# Side-chain swaps in an antibody Fv against tubulin-specific chaperone A

The target is tubulin-specific chaperone A from Mesangiospermae: MATLRNLKIKMSTCKRIVKELRSYEKDVEKEAAKTADMKEKGADPYDLKQQENVLAESRMMVPDCHKRLEAALADLKATLIGEAESTIAEVEAVVKPTEE

The starting Fv, with VH and VL each numbered sequentially: VH: EVQLQQSGPELVQPGASVKISCKTSGYNFAIYSIHWVKQSHGKSLEWIGGIGLSSGITSYKQSFKDKATLTVDKSSSTAYMELNSLTSEDSAVYYCATFGGGYWGQGTLVTVSA VL: DILLTQSPAILSVSPGERVSFSCRASQSVDDNLHWFQQRINGSPRLLIEYASDLQSGIPSRFSGSGSGTDFTLTINSVESEDIADYYCQQEDSRPYTFGSGTKLEIK

Predicted structure:
């Protein structure tokens, strides 16, 4: 029960980070389009610089999110493997070969 | 379990600054980003910005970019939000939460007295 | 900015009744719409993520549906502990935004 709950939490965490990553990718597209529009319309240089900083900020979120996803996935895999190994050991202890 | 524990209420004068803490504990806090939300009395919730606990990378709602500063102390697993140049419009309850809203702090009341 | 319009502002129902909360987005947010409960003096609590995914520990009487621009939170049989404010939130594009909320009252 607690072990299954722990696995569900880790699975949910991975799924959330995937959704978060997709959100950041959308943000990069949006901010890049906004920056291009500002350049085309001859926006104030100060406003354009601020927008370029926003775009750069958004772009840094993507590789950061990838790194977090890798960590969350590794943690999920380790937990799953540990549970499987524990169960196998328990079953093997019951399924002893018959001695001669 | 993830837990978010915020610092206590603040009563401050206009023009002052306040720094709110959000201490995280529990399952692998390094994989979370912390987002800050403002709730003024009788009003809905407003997203301020977020910060990655491991990376310190920030993002802000544009209207808060000159008002709020988000930082993190990795050694204590604590995120911070500093609000500057306070006015009565900044009086609110401020929450920290994980991305997606799965875990929330208890809130920090900030009251800016005239 | 994506505007989330919640209606009605107040729902007043009897215990055991079925109640539905509406959230309408000003543009498509796909399924990136979340529902929160906030009891008096409490922090928001996530009920439903991604339009329809019930959070662990939330009673099964809560459900969510919809996609794109029209979303519904439903409580099949309202209980007294459900007295709270209910908010929708979109995380499809920044700035992330919340609806104005619907207050649930029990007669």
């Amino acid at each position: 029960m607690a072990t299954l709950r722990n696995l569900k939490i880790k699975m949910s965490t991975c799924k959330r980070i995937v959704k978060e990553l997709r959100s950041y990718e959308k943000d990069v597209e949006k901010e890049a389009a906004k920056t291009a529009d500002m350049k085309e319309k001859g926006a104030d240089p100060y406003d354009l610089k601020q927008q370029e900083n926003v775009l750069a900020e958004s772009r840094m979120m993507v590789p950061d999110c990838h790194k977090r996803l890798e960590a969350a996935l590794a943690d999920l895999k380790a937990t799953l493997i540990g549970e499987a190994e524990s169960t196998i050991a328990e079953v093997e202890a019951v399924v002893k070969p018959t001695e001669e | 379990e993830v837990q978010l524990q915020q610092s206590g209420p603040e009563l401050v004068q206009p023009g002052a600054s306040v720094k709110i803490s959000c201490k995280t504990s529990g399952y692998n806090f390094a994989i979370y980003s912390i987002h800050w939300v403002k709730q003024s009395h009788g009003k809905s919730l407003e997203w301020i910005g977020g910060i990655g606990l491991s990376s310190g990378i920030t993002s802000y709602k544009q209207s808060f970019k000159d008002k709020a500063t988000l930082t993190v102390d990795k050694s204590s697993s604590t995120a911070y939000m500093e609000l500057n140049s306070l006015t009565s419009e900044d009086s609110a309850v401020y929450y920290c939460a994980t991305f997606g809203g799965g875990y929330w702090g208890q809130g920090t009341l900030v009251t800016v007295s005239a | 900015d994506i505007l989330l319009t919640q209606s009605p502002a107040i729902l007043s129902v009897s215990p055991g009744e079925r109640v539905s909360f509406s959230c309408r987005a000003s543009q498509s947010v796909d399924d990136n719409l979340h529902w929160f409960q906030q009891r008096i003096n409490g922090s928001p609590r996530l009920l439903i993520e991604y339009a329809s995914d019930l959070q662990s520990g939330i009673p099964s009487r809560f459900s969510g549906s919809g996609s794109g621009t029209d979303f519904t939170l439903t409580i099949n049989s309202v209980e007294s502990e459900d007295i709270a404010d209910y908010y929708c939130q979109q995380e499809d594009s920044r700035p992330y935004t919340f609806g104005s909320g619907t207050k649930l009252e029990i007669k």

All structures and effects on binding described here come from computation, not from experiment.

1. The binder with VH S54L should bind about as avidly as the starting design, our first baseline. This CDR-H2 serine has no steady contact. Leucine reaches target K67, but VL R94 loses its backbone hydrogen bond to target D27. Serine stays.

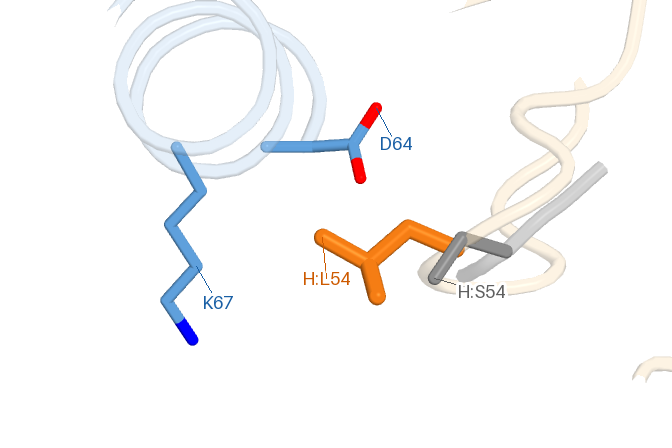
VH S54L near target D64 and K67, with the old side chain gray, the new one orange and target residues blue. Each close-up shows one of several predicted models, with close polar atoms joined by dashes; the text follows the consensus of the predictions, so the two can differ.

2. If VH S33Y is introduced, binding is predicted to improve. In CDR-H1, a hydrogen bond to target E20 gives way to packing against target M61, and methionine is a good partner for an aromatic ring. Packing also shifts elsewhere, with VH F99 leaving target E20 and VL Y50 meeting target R16. This becomes the baseline.

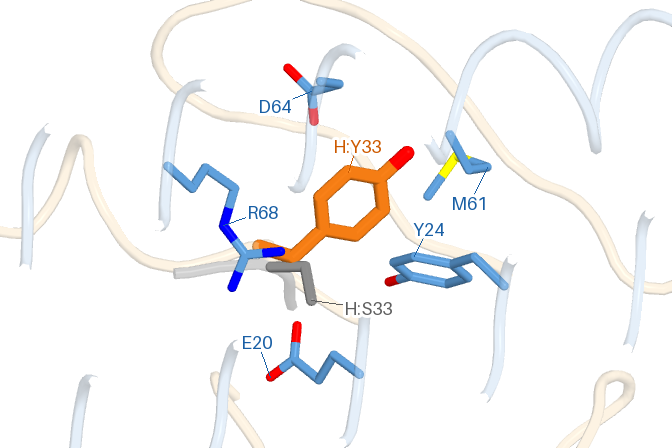
VH S33Y among target E20, Y24, M61, D64 and R68.

3. VH F99Y + VL Y96F against the baseline: the predicted advantage goes to the baseline. The CDR-H3 tyrosine gains packing on target E20, while CDR-L3, stripped of a hydroxyl, loses its faint contact with target S23 and Y24. That hydroxyl may matter, but the swaps are not separated here.

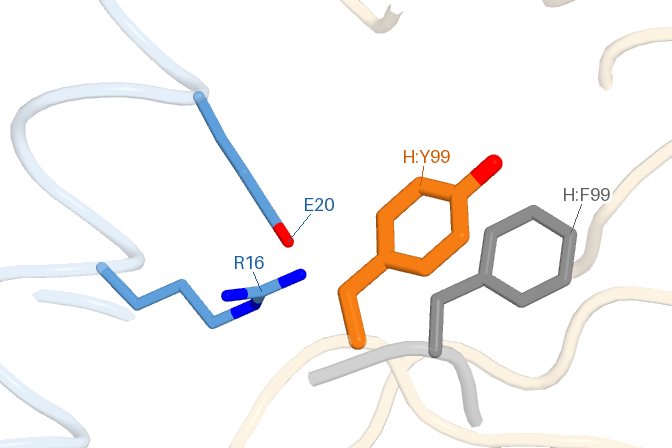
VH F99Y beside target R16 and E20.

4. The VH S54L + VH I57L + VH F99Y variant is expected to keep the baseline's affinity. VH L54 finds no steady partner, VH L57 adds target M61 to its contacts, and VH Y99 again lies against target E20. The extra packing brings no net benefit, and nothing carries forward.

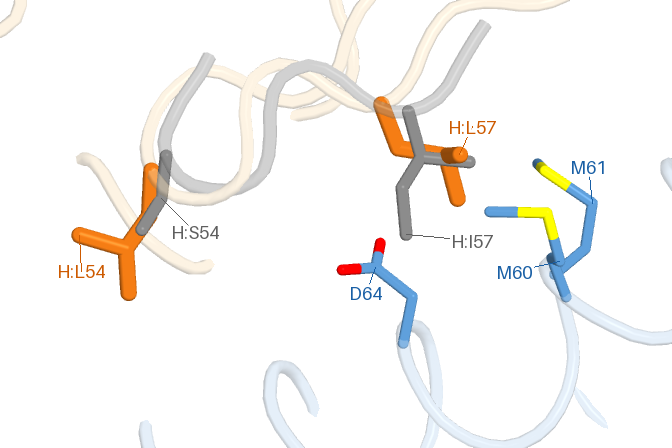
VH I57L and VH S54L with target M60, M61 and D64.

5. The binder with VH Y33Q + VL Y50R + VL D92E should bind less avidly than the baseline. Glutamine trades target M61 for a hydrogen bond to Y24 and contact with R68. Arginine keeps target K19 but loses R16, and brings positive charge to a basic patch. Glutamate preserves the salt bridge to target K26, though VL D30 loses its own. Any of these could contribute.

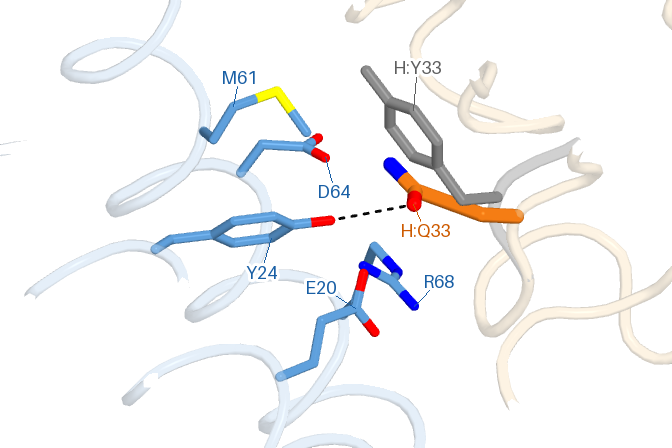
VH Y33Q with target Y24, M61 and R68.

6. With VH G52S introduced, modelled binding improves. The glycine has no steady contact, whereas serine hydrogen-bonds to target D64, already the partner of VH S55. Nothing else changes, so a second small hydroxyl on that carboxylate is the likely explanation. The swap joins the baseline.

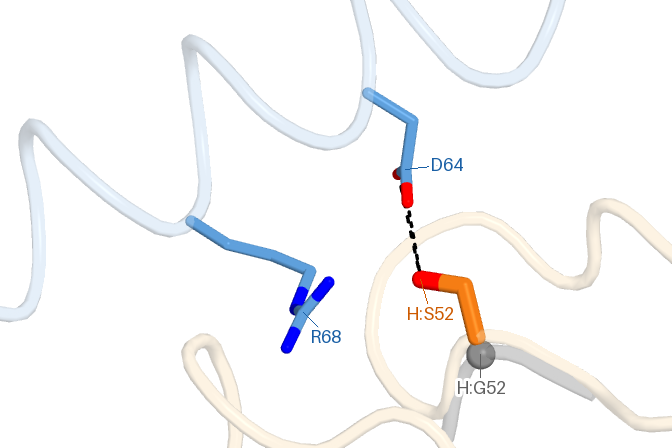
VH G52S beside target D64 and R68.

7. VH S54T + VL S93A against the baseline: the prediction favors the baseline. Threonine loses a glancing contact with target D64, and alanine loses one with target K30 while still brushing S23 and D27. Such marginal contacts do not really explain the drop.

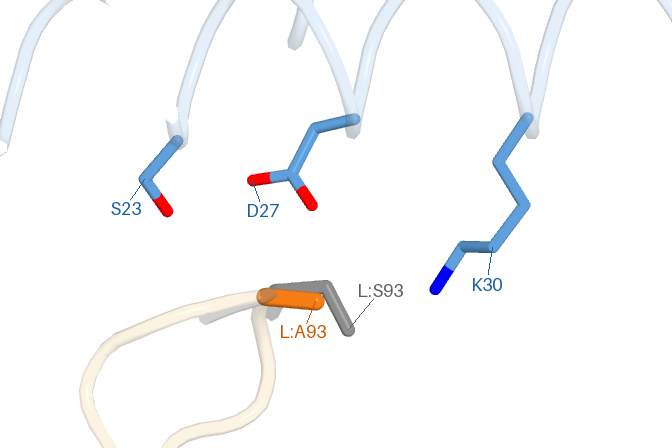
VL S93A near target S23, D27 and K30.

8. The VH I57G + VL N32D + VL Y96L variant is predicted to lose a great deal of affinity. Glycine removes the side chain covering target M60 and D64, leucine loses the light contact with target S23 and Y24, and aspartate, like asparagine, only grazes target K19. New hydrogen bonds elsewhere do not compensate. I suspect the missing CDR-H2 packing, though that swap is not isolated.

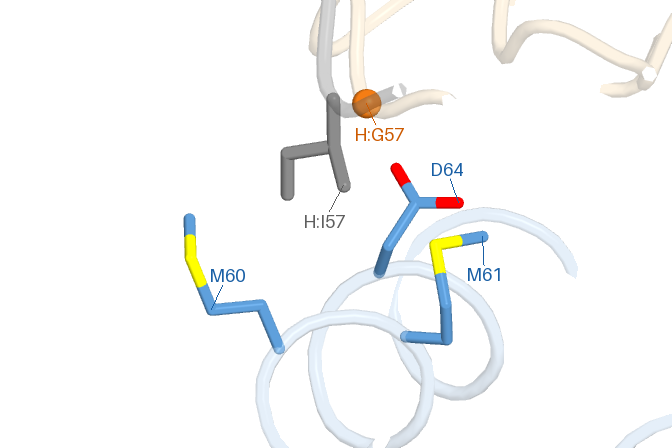
VH I57G over target M60, M61 and D64.

9. The binder with VH I57L alone should bind as avidly as the baseline. Leucine retains target M60 and D64 and adds M61. Either aliphatic side chain seems to suit this methionine patch, and the baseline is unchanged.

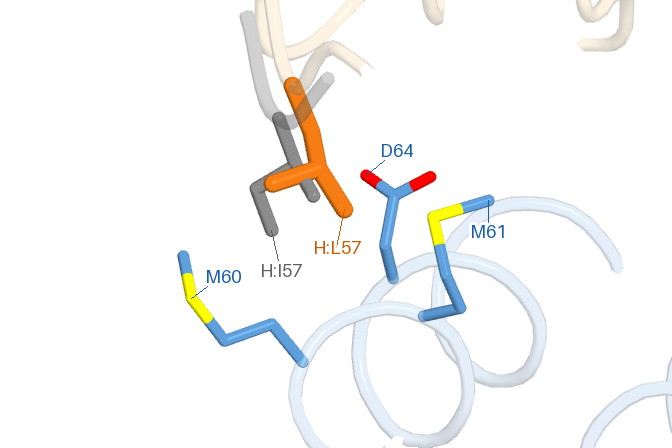
VH I57L against target M60, M61 and D64.

10. If VL N32Q is introduced, predicted binding stays about the same. The longer CDR-L1 amide turns a marginal contact with target K19 into a hydrogen bond to its backbone, and VH Y27 gains one to target D75. These bonds may only repay the cost of displacing water. Asparagine stays.

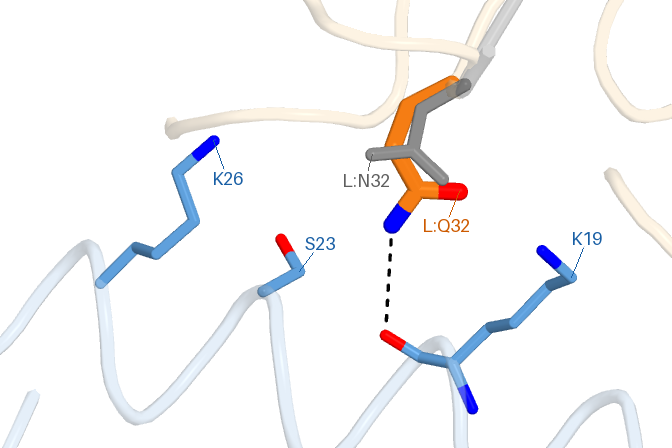
VL N32Q near target K19, S23 and K26.

11. VH S52L against the baseline: a large computed advantage to the baseline. Leucine leans on target R68, but the hydrogen bonds to target D64 from both VH S52 and VH S55 disappear. A bulky nonpolar group here apparently unsettles its neighbor as well as removing a donor.

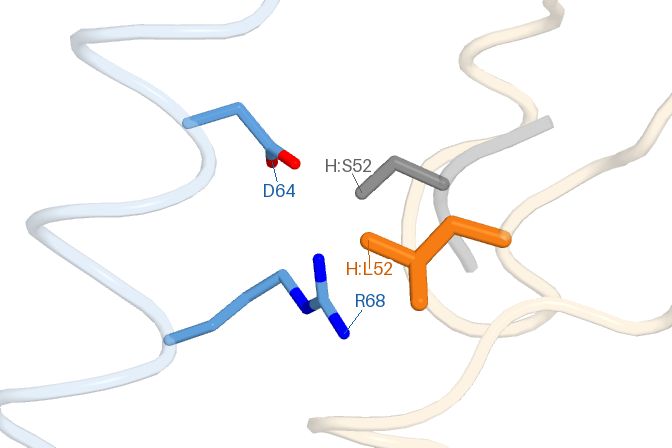
VH S52L with target D64 and R68.

12. The VL S56D variant is expected to match the baseline's affinity. The CDR-L2 serine has no steady partner, and aspartate forms a salt bridge with target R5. An ion pair at the edge of the site is probably too solvated to add much, and the swap is not kept.

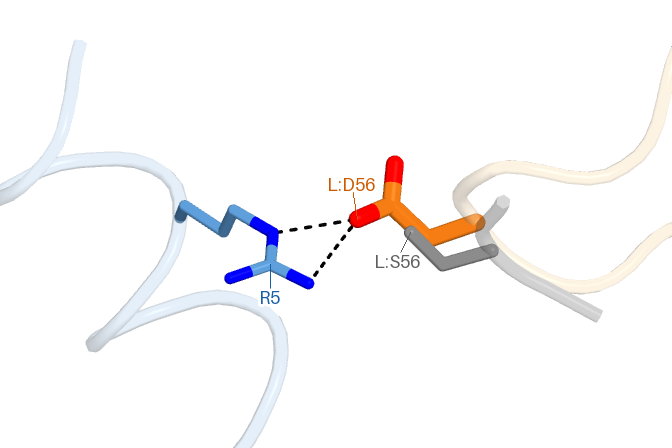
VL S56D beside target R5.

13. The binder with the reversion VH Y33S should bind less avidly than the baseline. Serine recovers its hydrogen bond to target E20, and VH F99 settles against that residue again, but the ring's contact with target M61 is gone. As in variant 2, the ring seems worth more in these surroundings.

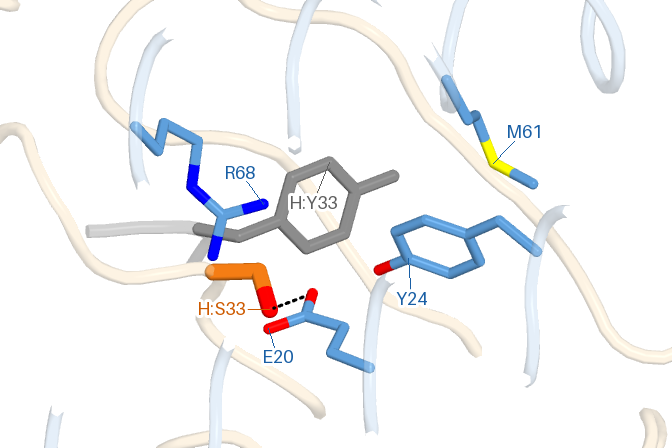
VH Y33S among target E20, Y24, M61 and R68.

14. If VH G101R is introduced, binding is predicted to stay about level. The CDR-H3 glycine only skims target R16. Arginine lies along target E20, S23 and Y24, hydrogen-bonds to S23 and pairs with D27. However, the Fv docks differently, so these contacts are not simple additions to the old interface. Glycine stays.

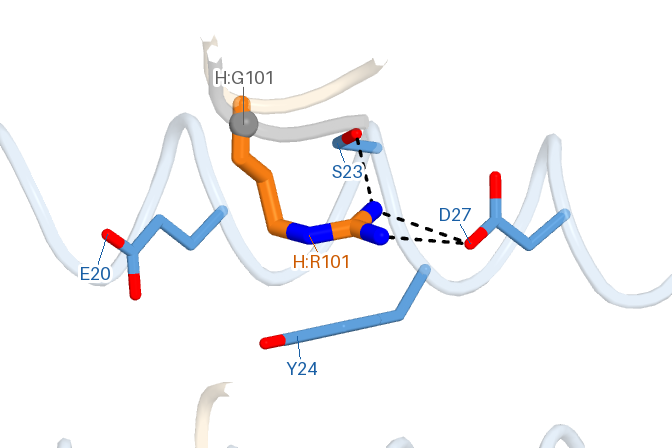
VH G101R with target E20, S23, Y24 and D27, the old binder superposed on the new pose.

15. VH I57L + VL D30E against the baseline: the predicted advantage goes to the variant. Leucine again adds target M61, and the CDR-L1 glutamate keeps the salt bridge to target K26. Since leucine alone ties, the gain points to glutamate or to the combination. A longer acid may meet the lysine more comfortably, though the contacts do not show why. Both swaps carry forward.

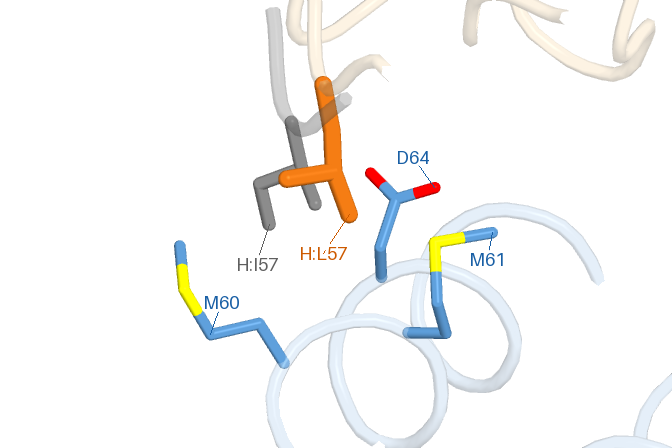
VH I57L alongside target M60, M61 and D64.

16. The VH Y33D + VH S55R + VL S93T variant is predicted to lose affinity. Aspartate gives up target M61 and pairs with R68, but sits close to the acidic E20 and D64. Arginine replaces a hydrogen bond to target D64 with packing and approaches the basic K67. Threonine exchanges hydrogen bonds to target D27 and K30 for contact with K26. Repulsion and lost hydrogen bonds are both plausible costs.

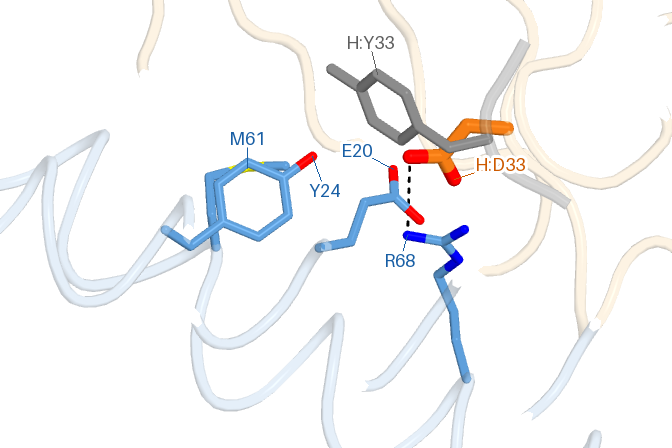
VH Y33D with target E20, M61 and R68.

17. The binder with VH Y33S + VH F99Y + VL R94L is expected to bind more avidly than the baseline. Serine trades target M61 for the E20 hydrogen bond. Where phenylalanine has no steady contact, VH Y99 spreads across target R16, K19 and E20 and hydrogen-bonds to the K19 backbone. VL L94 gives up arginine's bonds to target D27 and S58, rests against Y24 and D27, and keeps the backbone bond to K30. VH Y27 and VH Y32 also gain hydrogen bonds, to target D75 and T13 respectively. Serine alone loses in variant 13, and VH F99Y brings no net gain in earlier combinations, so the swaps may depend on one another. All three enter the baseline.

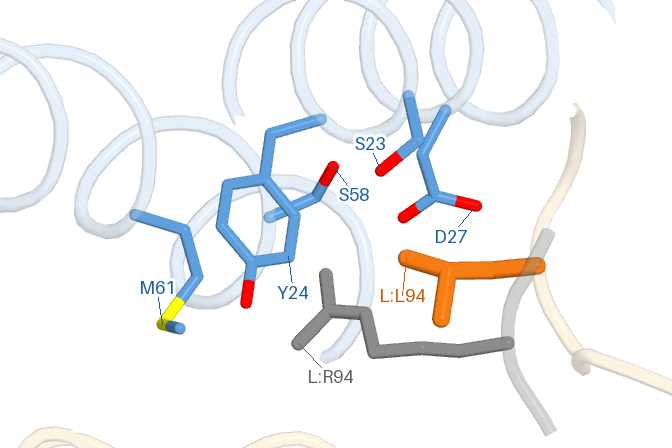
VL R94L among target S23, Y24, D27, S58 and M61.

18. If VH Y99K + VL Y50R + VL L94Y is introduced, predicted binding weakens sharply. The complex cannot be placed reliably, so the new contacts are unknown. Two tyrosines that lie against target K19 become cations, which could repel that basic patch, and a larger ring replaces the leucine beside target Y24 and D27. None is kept.

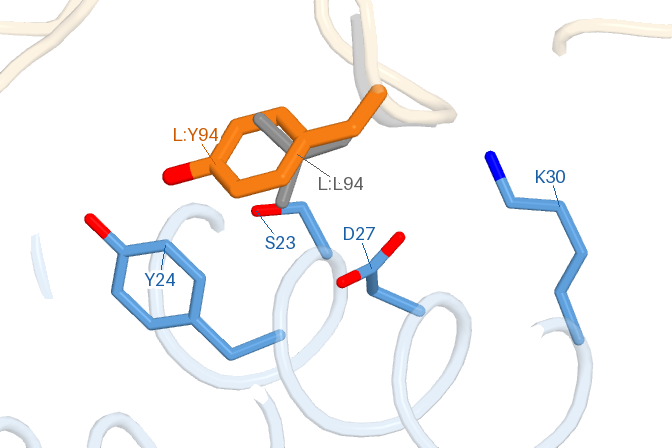
VL L94Y with target S23, Y24, D27 and K30, the variant superposed on the earlier design's pose.

The best design is variant 17, predicted to bind far better than the start, with a confidently modelled interface. It carries VH G52S + VH I57L + VH F99Y + VL D30E + VL R94L: VH: EVQLQQSGPELVQPGASVKISCKTSGYNFAIYSIHWVKQSHGKSLEWIGGISLSSGLTSYKQSFKDKATLTVDKSSSTAYMELNSLTSEDSAVYYCATYGGGYWGQGTLVTVSA VL: DILLTQSPAILSVSPGERVSFSCRASQSVEDNLHWFQQRINGSPRLLIEYASDLQSGIPSRFSGSGSGTDFTLTINSVESEDIADYYCQQEDSLPYTFGSGTKLEIK

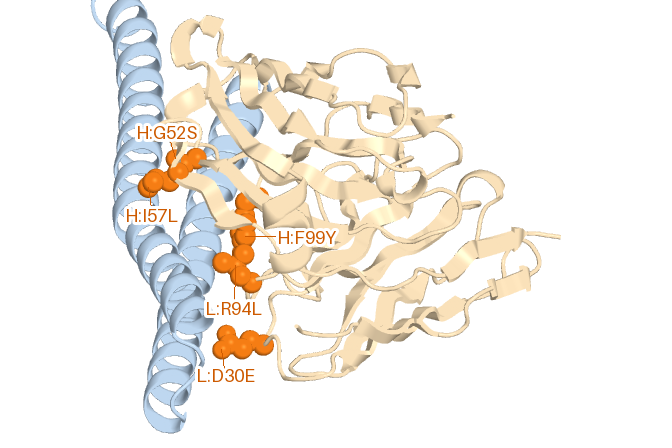
The whole final complex, with the target pale blue, the binder pale orange and side chains that differ from the start as orange spheres.

For this helical surface, the predictions favor small hydrogen-bond donors at VH 52 and VH 55 facing target D64, with an aliphatic residue at VH 57 over target M60. Around target R16 and K19, the favored design has tyrosines at VH 99 and VL 50, flanked by acids at VL 31 and VL 49. Acids at VL 30 and VL 92 hold target K26. VH 33 prefers tyrosine in single swaps, but serine serves alongside VH Y99 and VL L94, the leucine covering target Y24. VL Y96 meets target S23, and both variants replacing it fare worse, though with other swaps present. VH Y27, I31 and Y32 pack around target T13 but are untested.

The predictions argue most directly against nonpolar bulk at VH 52. Combined swaps also caution against removing the VH 57 side chain, placing cations beside target R16, K19 or K67, and putting an acid between target E20 and D64. An added contact, even a salt bridge, often leaves predicted binding unchanged.